The starting design is an antibody Fv modelled against a CARD domain-containing protein from Elopomorpha, possibly a single domain of that protein. It sits on a mostly helical surface, and VL makes most of the contact.

Target sequence: MGSVSTDSERAGAAQLVSAQSAPAPQSAVVRFVDDHRAELIQRVTLVEPIADALKHLIQDEAYSNIRAARTSQEKMRVLYQALHSGGPVLKAAFYTALYQKEPHLVQHLGAV

Starting design: VH: QVQLQESGPGLVAPSQSLSITCTVSGFSFDDSNFNWVRQPPGKGLEWLGMIEDDGDPKYNSALKSRLSISKDNSKSQVFLKMNSLHTDDTARYYCARDLANVMAYWGQGTTVTVSS VL: DIVLTQSPASLSASVGETVTITCRASGNSRGFLAWYQQKQGKSPQLLVYYADFLLDGVPSRFSGSGSGTQYSLKINSLQPDDFGSYYCQHFFGTTTFGGGTKLEIK

Backbone model:
């Protein structure tokens, strides 16, 4: 609501994004999630526990699709579709869940 | 919109128990995590504990022996119980809902005074 | 458990000044740090998530920074509405608040 700029009209950013006239600076956590997409899809095995930790932030259909996928790689691809739609707050929550469930992988990739 | 409202006893005698209810509206209660935080007069914030969406509580280790956190999904309510009250437990008690692991939504809090 | 030490404990400043509040962690917080503002008589409000990510609706004159054990909240060009108390919070593993910084009008 109000006189927000075109960059602040993005639905995913409107929930917790702070800047009204410009997009929030990309945090190191969001950069980590975006930059390591391919490696995380291949290496994360505890996808369902991570998705469970995010359940309050993702739509029920996305959550169900993650659980229904057959392989960890397929589950991760579905999860990343949800992350893209959910924007930077969901990506930050994913980083927290990832660090909780797969801390050695996160540390290996260069934890924030 | 998201609203949290704490309701408590106001005045309680030492050695008795405190019970506070947080009534929640404006979102899906069952899928949410909730925290309890207190603030003594003129002092800082102290985390007391939380309850996860599956009903699993976590507590501040210094207070764990006196605390119990539970919820009722059918009433959209979160409960805090604290036993063996001392005058040092005088504080404003808040409930807060997590968003992405931080307390994004807070109630107005309820003041509890522990005094004879 | 992570212990958070805020400094200064209190601070007087004039409208238009720039202030910096610090939060030191007893161990590496790994950026799992948030900042809250509490105006007198009100509930705390989240300002900053993950050390440097401002919540929607927070003015851009606020900024968070830091890593490891050292974190800061900077407020440029103070407004009357900015006076109150500020708390940092660590939120991974254990949940801990700093002792707070009271920002008063000079």
């Amino acid at each position: 609501m109000g006189s927000v700029s075109t960059d602040s009209e993005r639905a995913g950013a409107a929930q917790l994004v702070s800047a009204q006239s410009a997009p929030a600076p990309q945090s190191a956590v969001v950069r980590f999630v975006d930059d390591h997409r391919a490696e995380l899809i291949q290496r994360v095995t505890l996808v369902e526990p991570i998705a469970d930790a995010l359940k309050h932030l993702i739509q029920d259909e996305a959550y169900s699709n993650i659980r229904a996928a057959r392989t960890s790689q397929e589950k991760m691809r579905v999860l990343y579709q949800a992350l893209h739609s959910g924007g930077p707050v969901l990506k930050a929550a994913f980083y927290t869940a990832l660090y909780q469930k797969e801390p050695h992988l996160v540390q290996h990739l260069g934890a924030v | 919109q998201v609203q949290l409202q704490e309701s408590g006893p106001g005045l309680v005698a030492p050695s008795q128990s405190l019970s506070i209810t947080c009534t929640v509206s404006g979102f899906s209660f069952d899928d949410s995590n909730f925290n309890w935080v207190r603030q003594p007069p003129g002092k800082g914030l102290e985390w007391l504990g939380m309850i996860e969406d599956d009903g699993d509580p976590k507590y501040n280790s210094a207070l764990k022996s006196r605390l119990s956190i539970s919820k009722d999904n059918s009433k959209s309510q979160v409960f805090l119980k604290m036993n063996s009250l001392h005058t040092d437990d005088t504080a404003r008690y808040y409930c807060a809902r997590d968003l992405a692991n931080v307390m994004a939504y807070w109630g107005q809090g309820t003041t509890v005074t522990v005094s004879s | 458990d992570i212990v958070l030490t805020q400094s200064p404990a209190s601070l007087s400043a004039s409208v238009g000044e720039t202030v910096t509040i610090t939060c030191r962690a007893s161990g590496n917080s790994r950026g799992f740090l948030a900042w809250y503002q509490q105006k007198q008589g009100k509930s705390p409000q989240l300002l900053v998530y993950y050390a440097d990510f401002l919540l929607d609706g927070v003015p851009s004159r606020f900024s968070g920074s830091g890593s490891g054990t050292q974190y800061s909240l900077k407020i440029n060009s103070l407004q009357p509405d900015d006076f109150g108390s500020y708390y940092c919070q660590h939120f991974f593993g254990t949940t801990t608040f700093g002792g707070g910084t009271k920002l008063e009008i000079k």

All structures and outcomes described here are predictions from computer models, and none has been checked in the laboratory. Numbering runs sequentially along each chain. Binder residues are marked VH or VL, and unmarked residues belong to the target.

At the start, VL Phe32 and VL Phe92 together cover Tyr95, Thr96, Tyr99 and Gln100, while VL Arg30 lies against Tyr99 and hydrogen bonds to it. VL Tyr50 touches Val29 and Ala92 and hydrogen bonds to Thr96. VL Asp52 and VL Phe53 meet Ser27, the latter also reaching Pro88. VH Asp31 rests on His56, and VH Asn101 on Thr96. Each design is compared with the parent sequence, meaning the best one found up to that point.

With VL G31F, the modelled interface improves greatly. Glycine has no steady contact here, whereas the phenylalanine ring lies against Ala28, Val29 and Val112. Covering this nonpolar patch probably explains the gain, although the binder also shifts: VL Arg30 trades its hydrogen bond to Tyr99 for a backbone hydrogen bond with Tyr95, and VH Asp31 leaves His56. The substitution is carried forward.

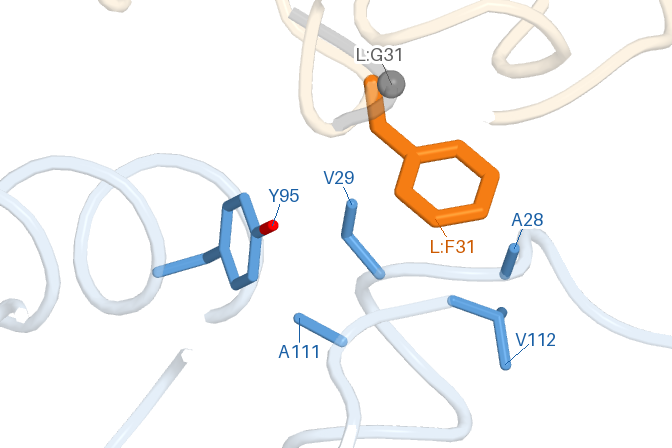
VL G31F near Ala28, Val29 and Val112, with the old binder laid onto the new pose, the old residue in gray, the new side chain in orange and target residues in blue. Throughout, dashed lines are the polar contacts of just the one model drawn; the description keeps to bonds found in a majority of the models.

VL R30H leaves predicted binding essentially unchanged. Like arginine, histidine lies on Tyr99 and makes the backbone hydrogen bond with Tyr95. It adds a hydrogen bond to Tyr99 as the pose moves, but this brings no clear advantage, and the parent sequence keeps arginine.

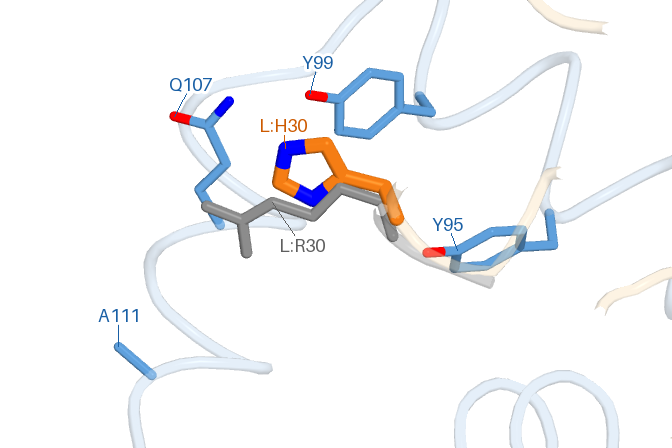
VL R30H beside Tyr95 and Tyr99.

The pair VH L99Y/N101F is favored by the calculation. VH Leu99 has no steady partner, but tyrosine reaches Leu57 and Val89. VH Phe101 gives up the asparagine's hydrogen bond to Thr96, still touches that residue, and extends to Ala53 and Ala93. The pose adjusts, bringing VL Tyr49 onto Val89 and taking VL Tyr50 off Val29. Burying more nonpolar surface seems to outweigh the lost polar contact, though this design cannot divide the credit between the rings. Both enter the parent sequence.

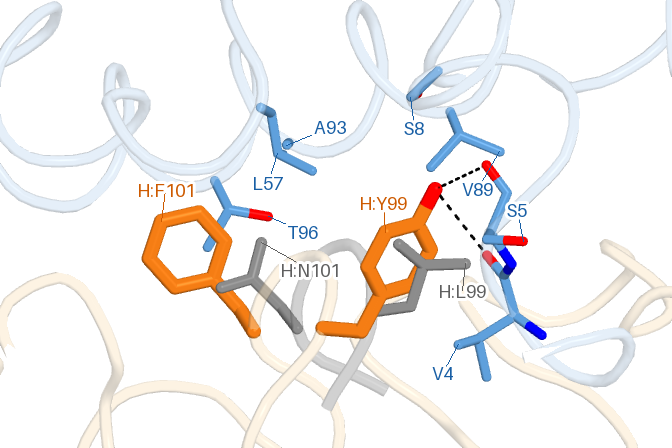
VH L99Y/N101F with Leu57, Val89, Ala93 and Thr96.

VL F32L/F92L makes little difference to predicted binding. VL Leu32 keeps Tyr95 and Thr96 but loses Tyr99, while VL Leu92 keeps Tyr99 and Gln100 but loses Thr96. Between them the leucines still cover the same stretch of helix, which suggests that it needs hydrophobic bulk more than aromatic rings. The phenylalanines stay.

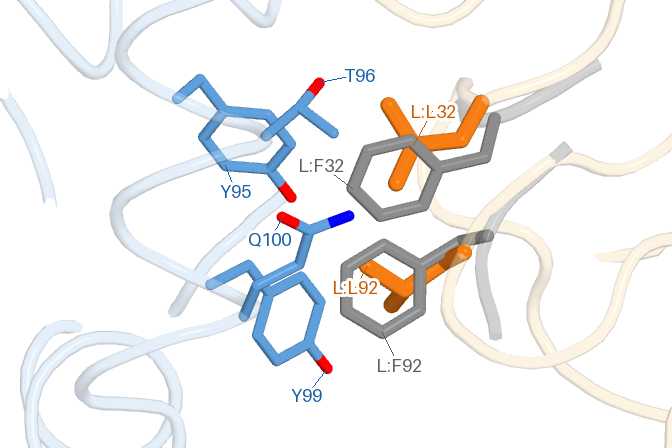
VL F32L/F92L with Tyr95, Thr96, Tyr99 and Gln100.

When VH Y105W is combined with VL F32G, predicted binding is much weaker. Glycine gives up the ring's contacts with Tyr95, Thr96 and Tyr99, and a new salt bridge from VH Asp31 to Lys55 does not make up the difference. Neither residue at VH 105 touches the target steadily in this comparison. The missing VL side chain is therefore the likelier cause, though it is not tested alone. Both substitutions are dropped.

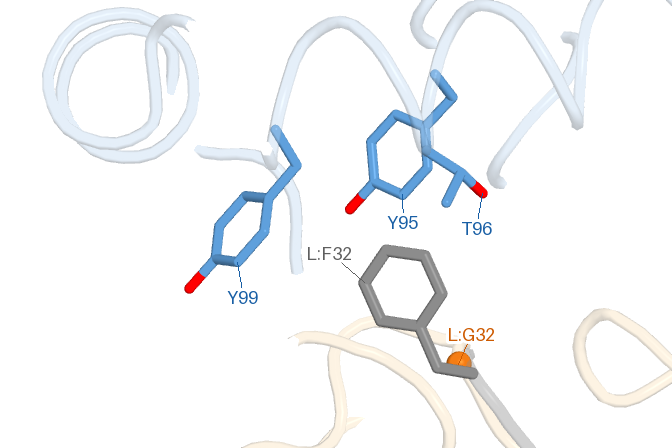
VL F32G facing Tyr95, Thr96 and Tyr99.

VH Y99H together with VL Y50G is strongly disfavored by the calculation. In the parent sequence, VH Tyr99 rests on Leu57 and Val89, and VL Tyr50 touches Ala92 and hydrogen bonds to Thr96. The new design cannot be placed reliably on the target, so its contacts are unknown. Shrinking both side chains plausibly removes too much support, but neither change can be singled out. The tyrosines are retained.

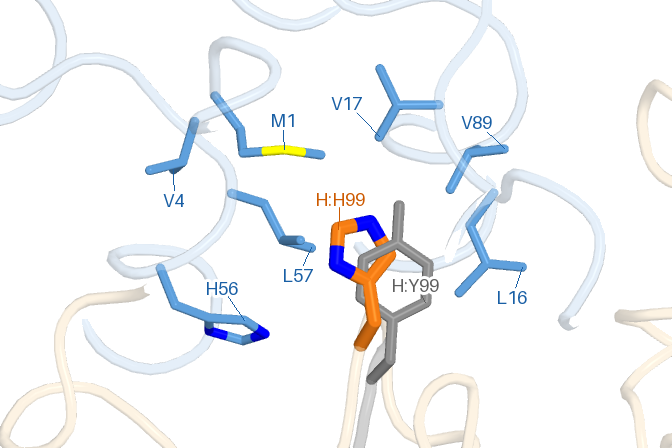
VH Y99H in the vicinity of His56, Leu57 and Val89.

VL G93N is expected neither to help nor to hurt. Glycine makes no steady contact, and asparagine only grazes Gln100. Elsewhere, VH Asp31 forms a salt bridge with Lys55 and VH Phe101 exchanges Ala53 for Ala97, without evident net benefit. The substitution is not adopted.

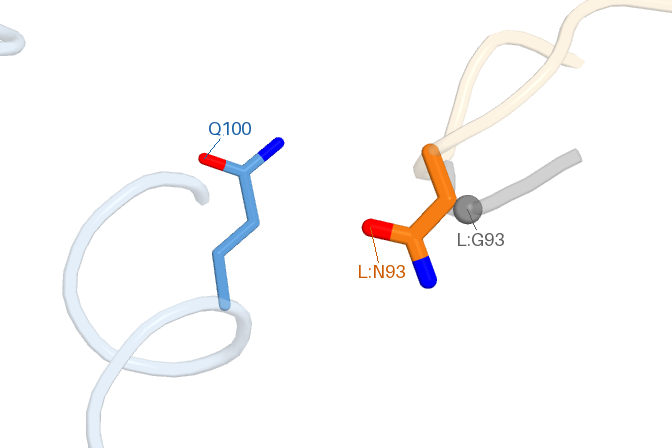
VL G93N next to Gln100.

VL R30H is tried again, now with VH Tyr99 and VH Phe101 in place, and predicted binding is improved. Arginine and histidine both lie on Tyr99, hydrogen bond to it and make the backbone hydrogen bond with Tyr95, so the contacts do not explain the gain. A less flexible side chain may cost less to hold in place, but the earlier neutral result shows that any advantage depends on the surrounding design. VH Tyr99, VH Phe101 and VL Phe31 are now joined by VL His30 in the parent sequence.

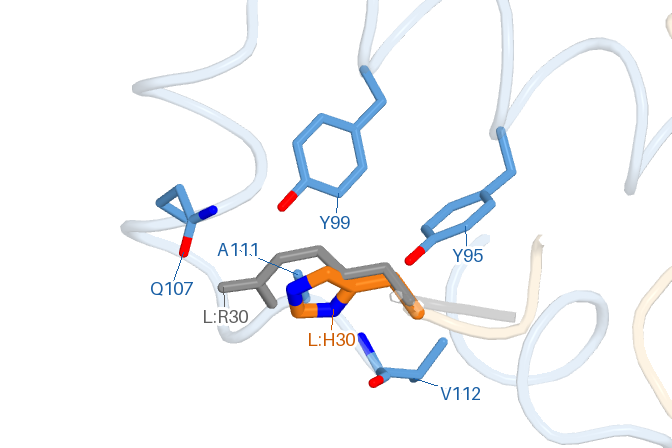
VL R30H with Tyr95, Tyr99, Ala111 and Val112.

With VL Y50D, the modelled interface deteriorates sharply. Aspartate touches Val29 but loses the tyrosine's contact with Ala92 and its hydrogen bond to Thr96. The binder shifts, and the backbone hydrogen bond between VH Ala100 and His56 also disappears. A short, charged side chain is probably costly to bury on this largely nonpolar surface. Tyrosine stays.

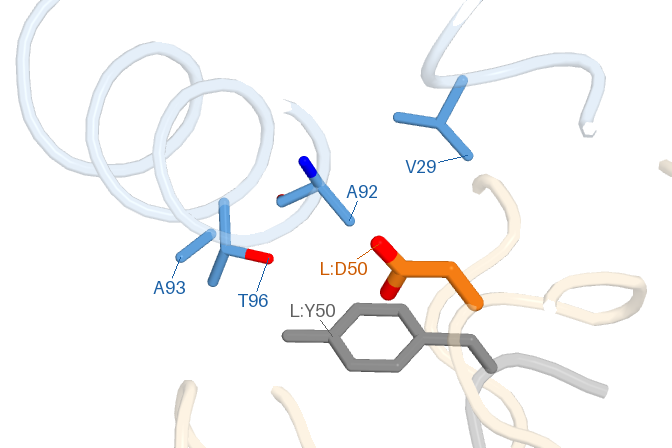
VL Y50D among Val29, Ala92, Ala93 and Thr96.

VL H30I reduces predicted binding. Isoleucine preserves the backbone hydrogen bond with Tyr95 and still lies on Tyr99, but its side chain cannot hydrogen bond. The link from VH Ala100 to His56 is lost as well. A polar group appears to suit this position, although the bond to Tyr99 may not be the whole reason, since gaining it in the first VL R30H design made no clear difference. Histidine is kept.

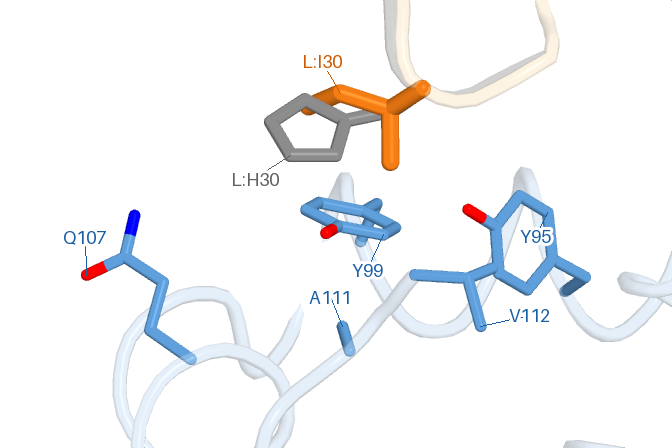
VL H30I beside Tyr95 and Tyr99.

VL Y49W/F53T is expected to hurt. At the framework position VL 49, tryptophan touches Val89 just as tyrosine does. VL Thr53 hydrogen bonds to Ser27 but abandons the phenylalanine's broad contact across Ser27, Pro88, Val89 and Ala92, and VH Ala100 again loses its bond to His56. The uncovered nonpolar surface is a likely cause, though the tryptophan may contribute. Neither substitution is carried forward.

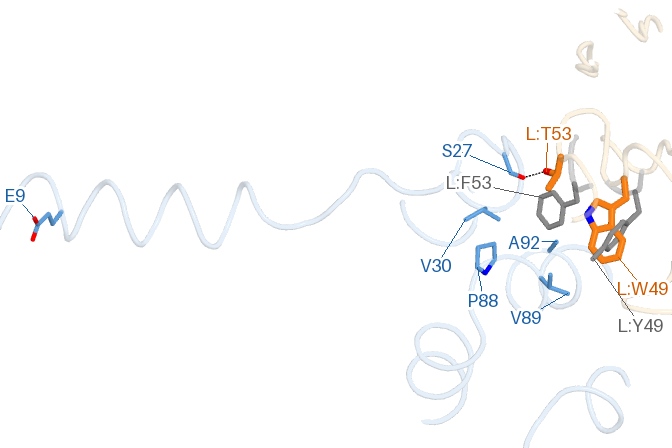
VL Y49W/F53T with Ser27, Pro88, Val89 and Ala92.

Predicted binding is about the same with VL L55W. Leucine touches Val4, in the loop at the start of the target chain, while tryptophan finds no steady partner. That contact seems to add little, and the parent sequence stands.

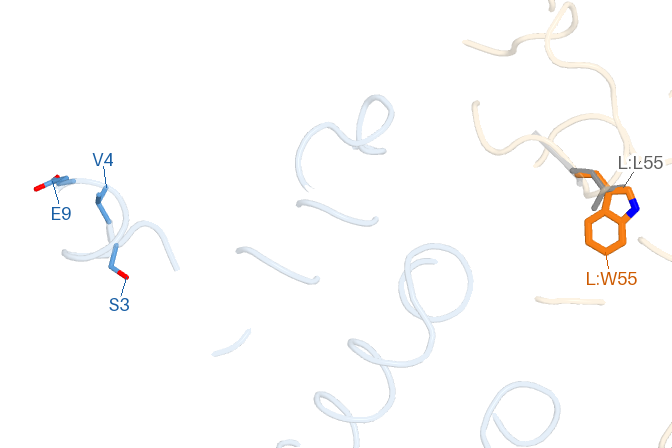
VL L55W near Ser3, Val4 and Glu9.

The calculation is largely indifferent to VL Y49M. Tyrosine rests on Val89, whereas methionine only brushes it in a shifted pose. Close contact from here may be dispensable because VH Tyr99 and VL Phe53 also cover Val89. The substitution is set aside.

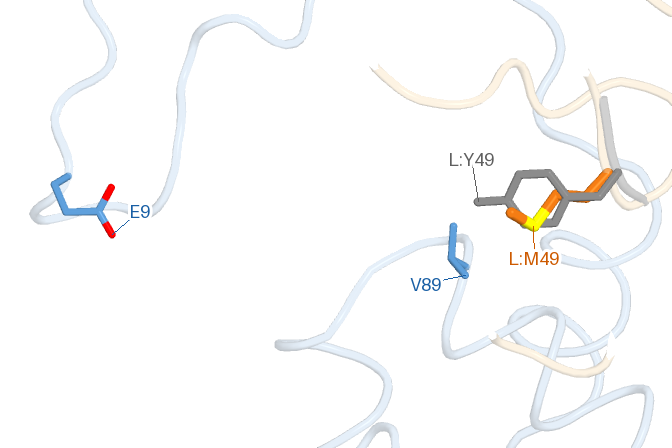
VL Y49M with Glu9 and Val89.

VH F101I gives weaker predicted binding. The ring spans Ala53, Ala93, Thr96 and Ala97, but isoleucine scarcely reaches Thr96. As the pose moves, VH Tyr99 comes off Leu57 and Val89, and VH Ala100 loses its bond to His56. Hydrophobicity alone thus appears insufficient: a broad ring probably fills the space over the small alanines and steadies the neighboring loop residues. Phenylalanine remains.

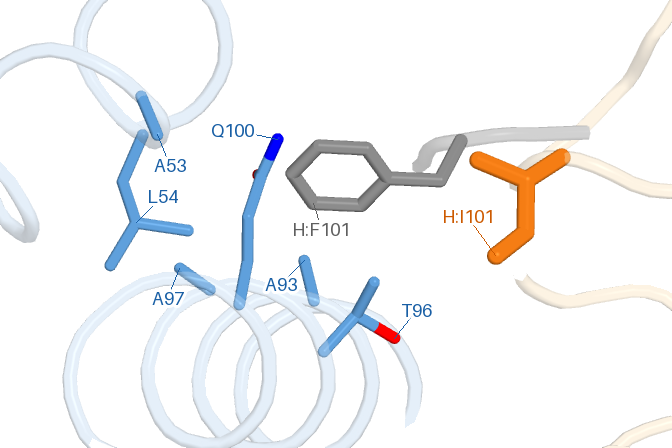
VH F101I among Ala53, Ala93, Thr96 and Ala97.

VL L55A leaves predicted binding effectively unchanged. Alanine loses the leucine's contact with Val4. Both a larger and a smaller residue give up that contact without a clear penalty, which suggests a tolerant position. The parent sequence keeps leucine.

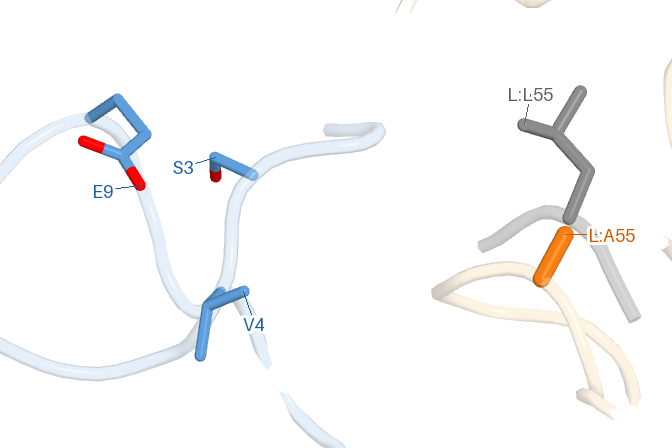
VL L55A near Ser3, Val4 and Glu9.

With VH Y105M, the modelled interface neither clearly improves nor deteriorates. In the current parent sequence, tyrosine lies against Val4 and hydrogen bonds to its backbone. Methionine makes no steady contact, and the pose shifts. This again suggests that holding Val4 matters little, and the substitution is not taken up.

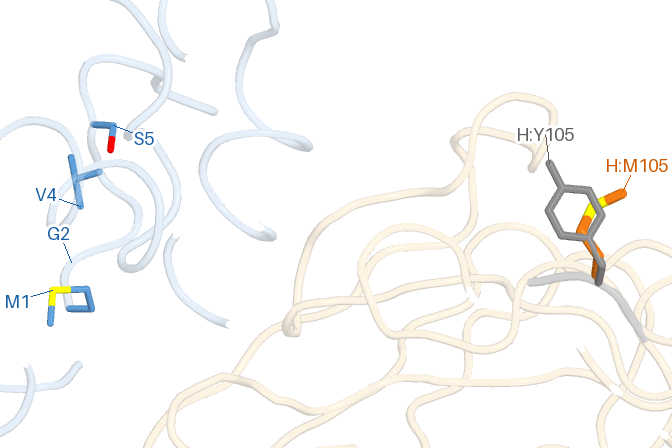
VH Y105M with Met1, Gly2, Val4 and Ser5.

The best design overall carries VH L99Y/N101F and VL R30H/G31F. Its predicted binding is much stronger than that of the starting design, and its interface is modelled with confidence.

Final design: VH: QVQLQESGPGLVAPSQSLSITCTVSGFSFDDSNFNWVRQPPGKGLEWLGMIEDDGDPKYNSALKSRLSISKDNSKSQVFLKMNSLHTDDTARYYCARDYAFVMAYWGQGTTVTVSS VL: DIVLTQSPASLSASVGETVTITCRASGNSHFFLAWYQQKQGKSPQLLVYYADFLLDGVPSRFSGSGSGTQYSLKINSLQPDDFGSYYCQHFFGTTTFGGGTKLEIK

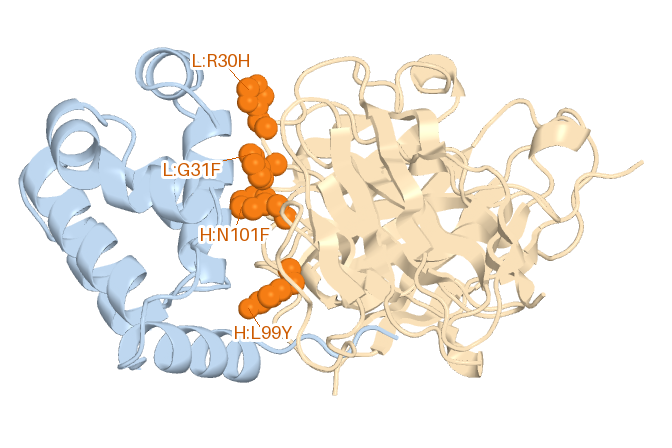
The whole final complex, with the target in pale blue, the binder in pale orange and the side chains from VH L99Y/N101F and VL R30H/G31F as orange spheres.

Against this target, the predictions favor large hydrophobic side chains laid over the small, mostly nonpolar residues of its helices. The clearest cases are phenylalanine at VL 31 against Ala28, Val29 and Val112, phenylalanine at VH 101 over Ala53, Ala93, Thr96 and Ala97, and tyrosine at VL 50, which covers Ala92 and hydrogen bonds to Thr96. Paired substitutions also support tyrosine at VH 99 against Leu57 and Val89, and phenylalanine at VL 53 around Pro88. Along the helix from Tyr95 to Gln100, VL 32 and VL 92 do about equally well as phenylalanines or as leucines. At VL 30 the calculation prefers a side chain that can both lie on Tyr99 and hydrogen bond to it, with histidine best in the final context.

The changes tried singly at VL 49, VL 55, VL 93 and VH 105 make little predicted difference, and contacts with Val4 appear optional. The predictions argue against aspartate at VL 50, against isoleucine at VL 30 or VH 101 and, on the less direct evidence of paired substitutions, against cutting the rings at VL 32, VL 50 or VL 53 down to small residues.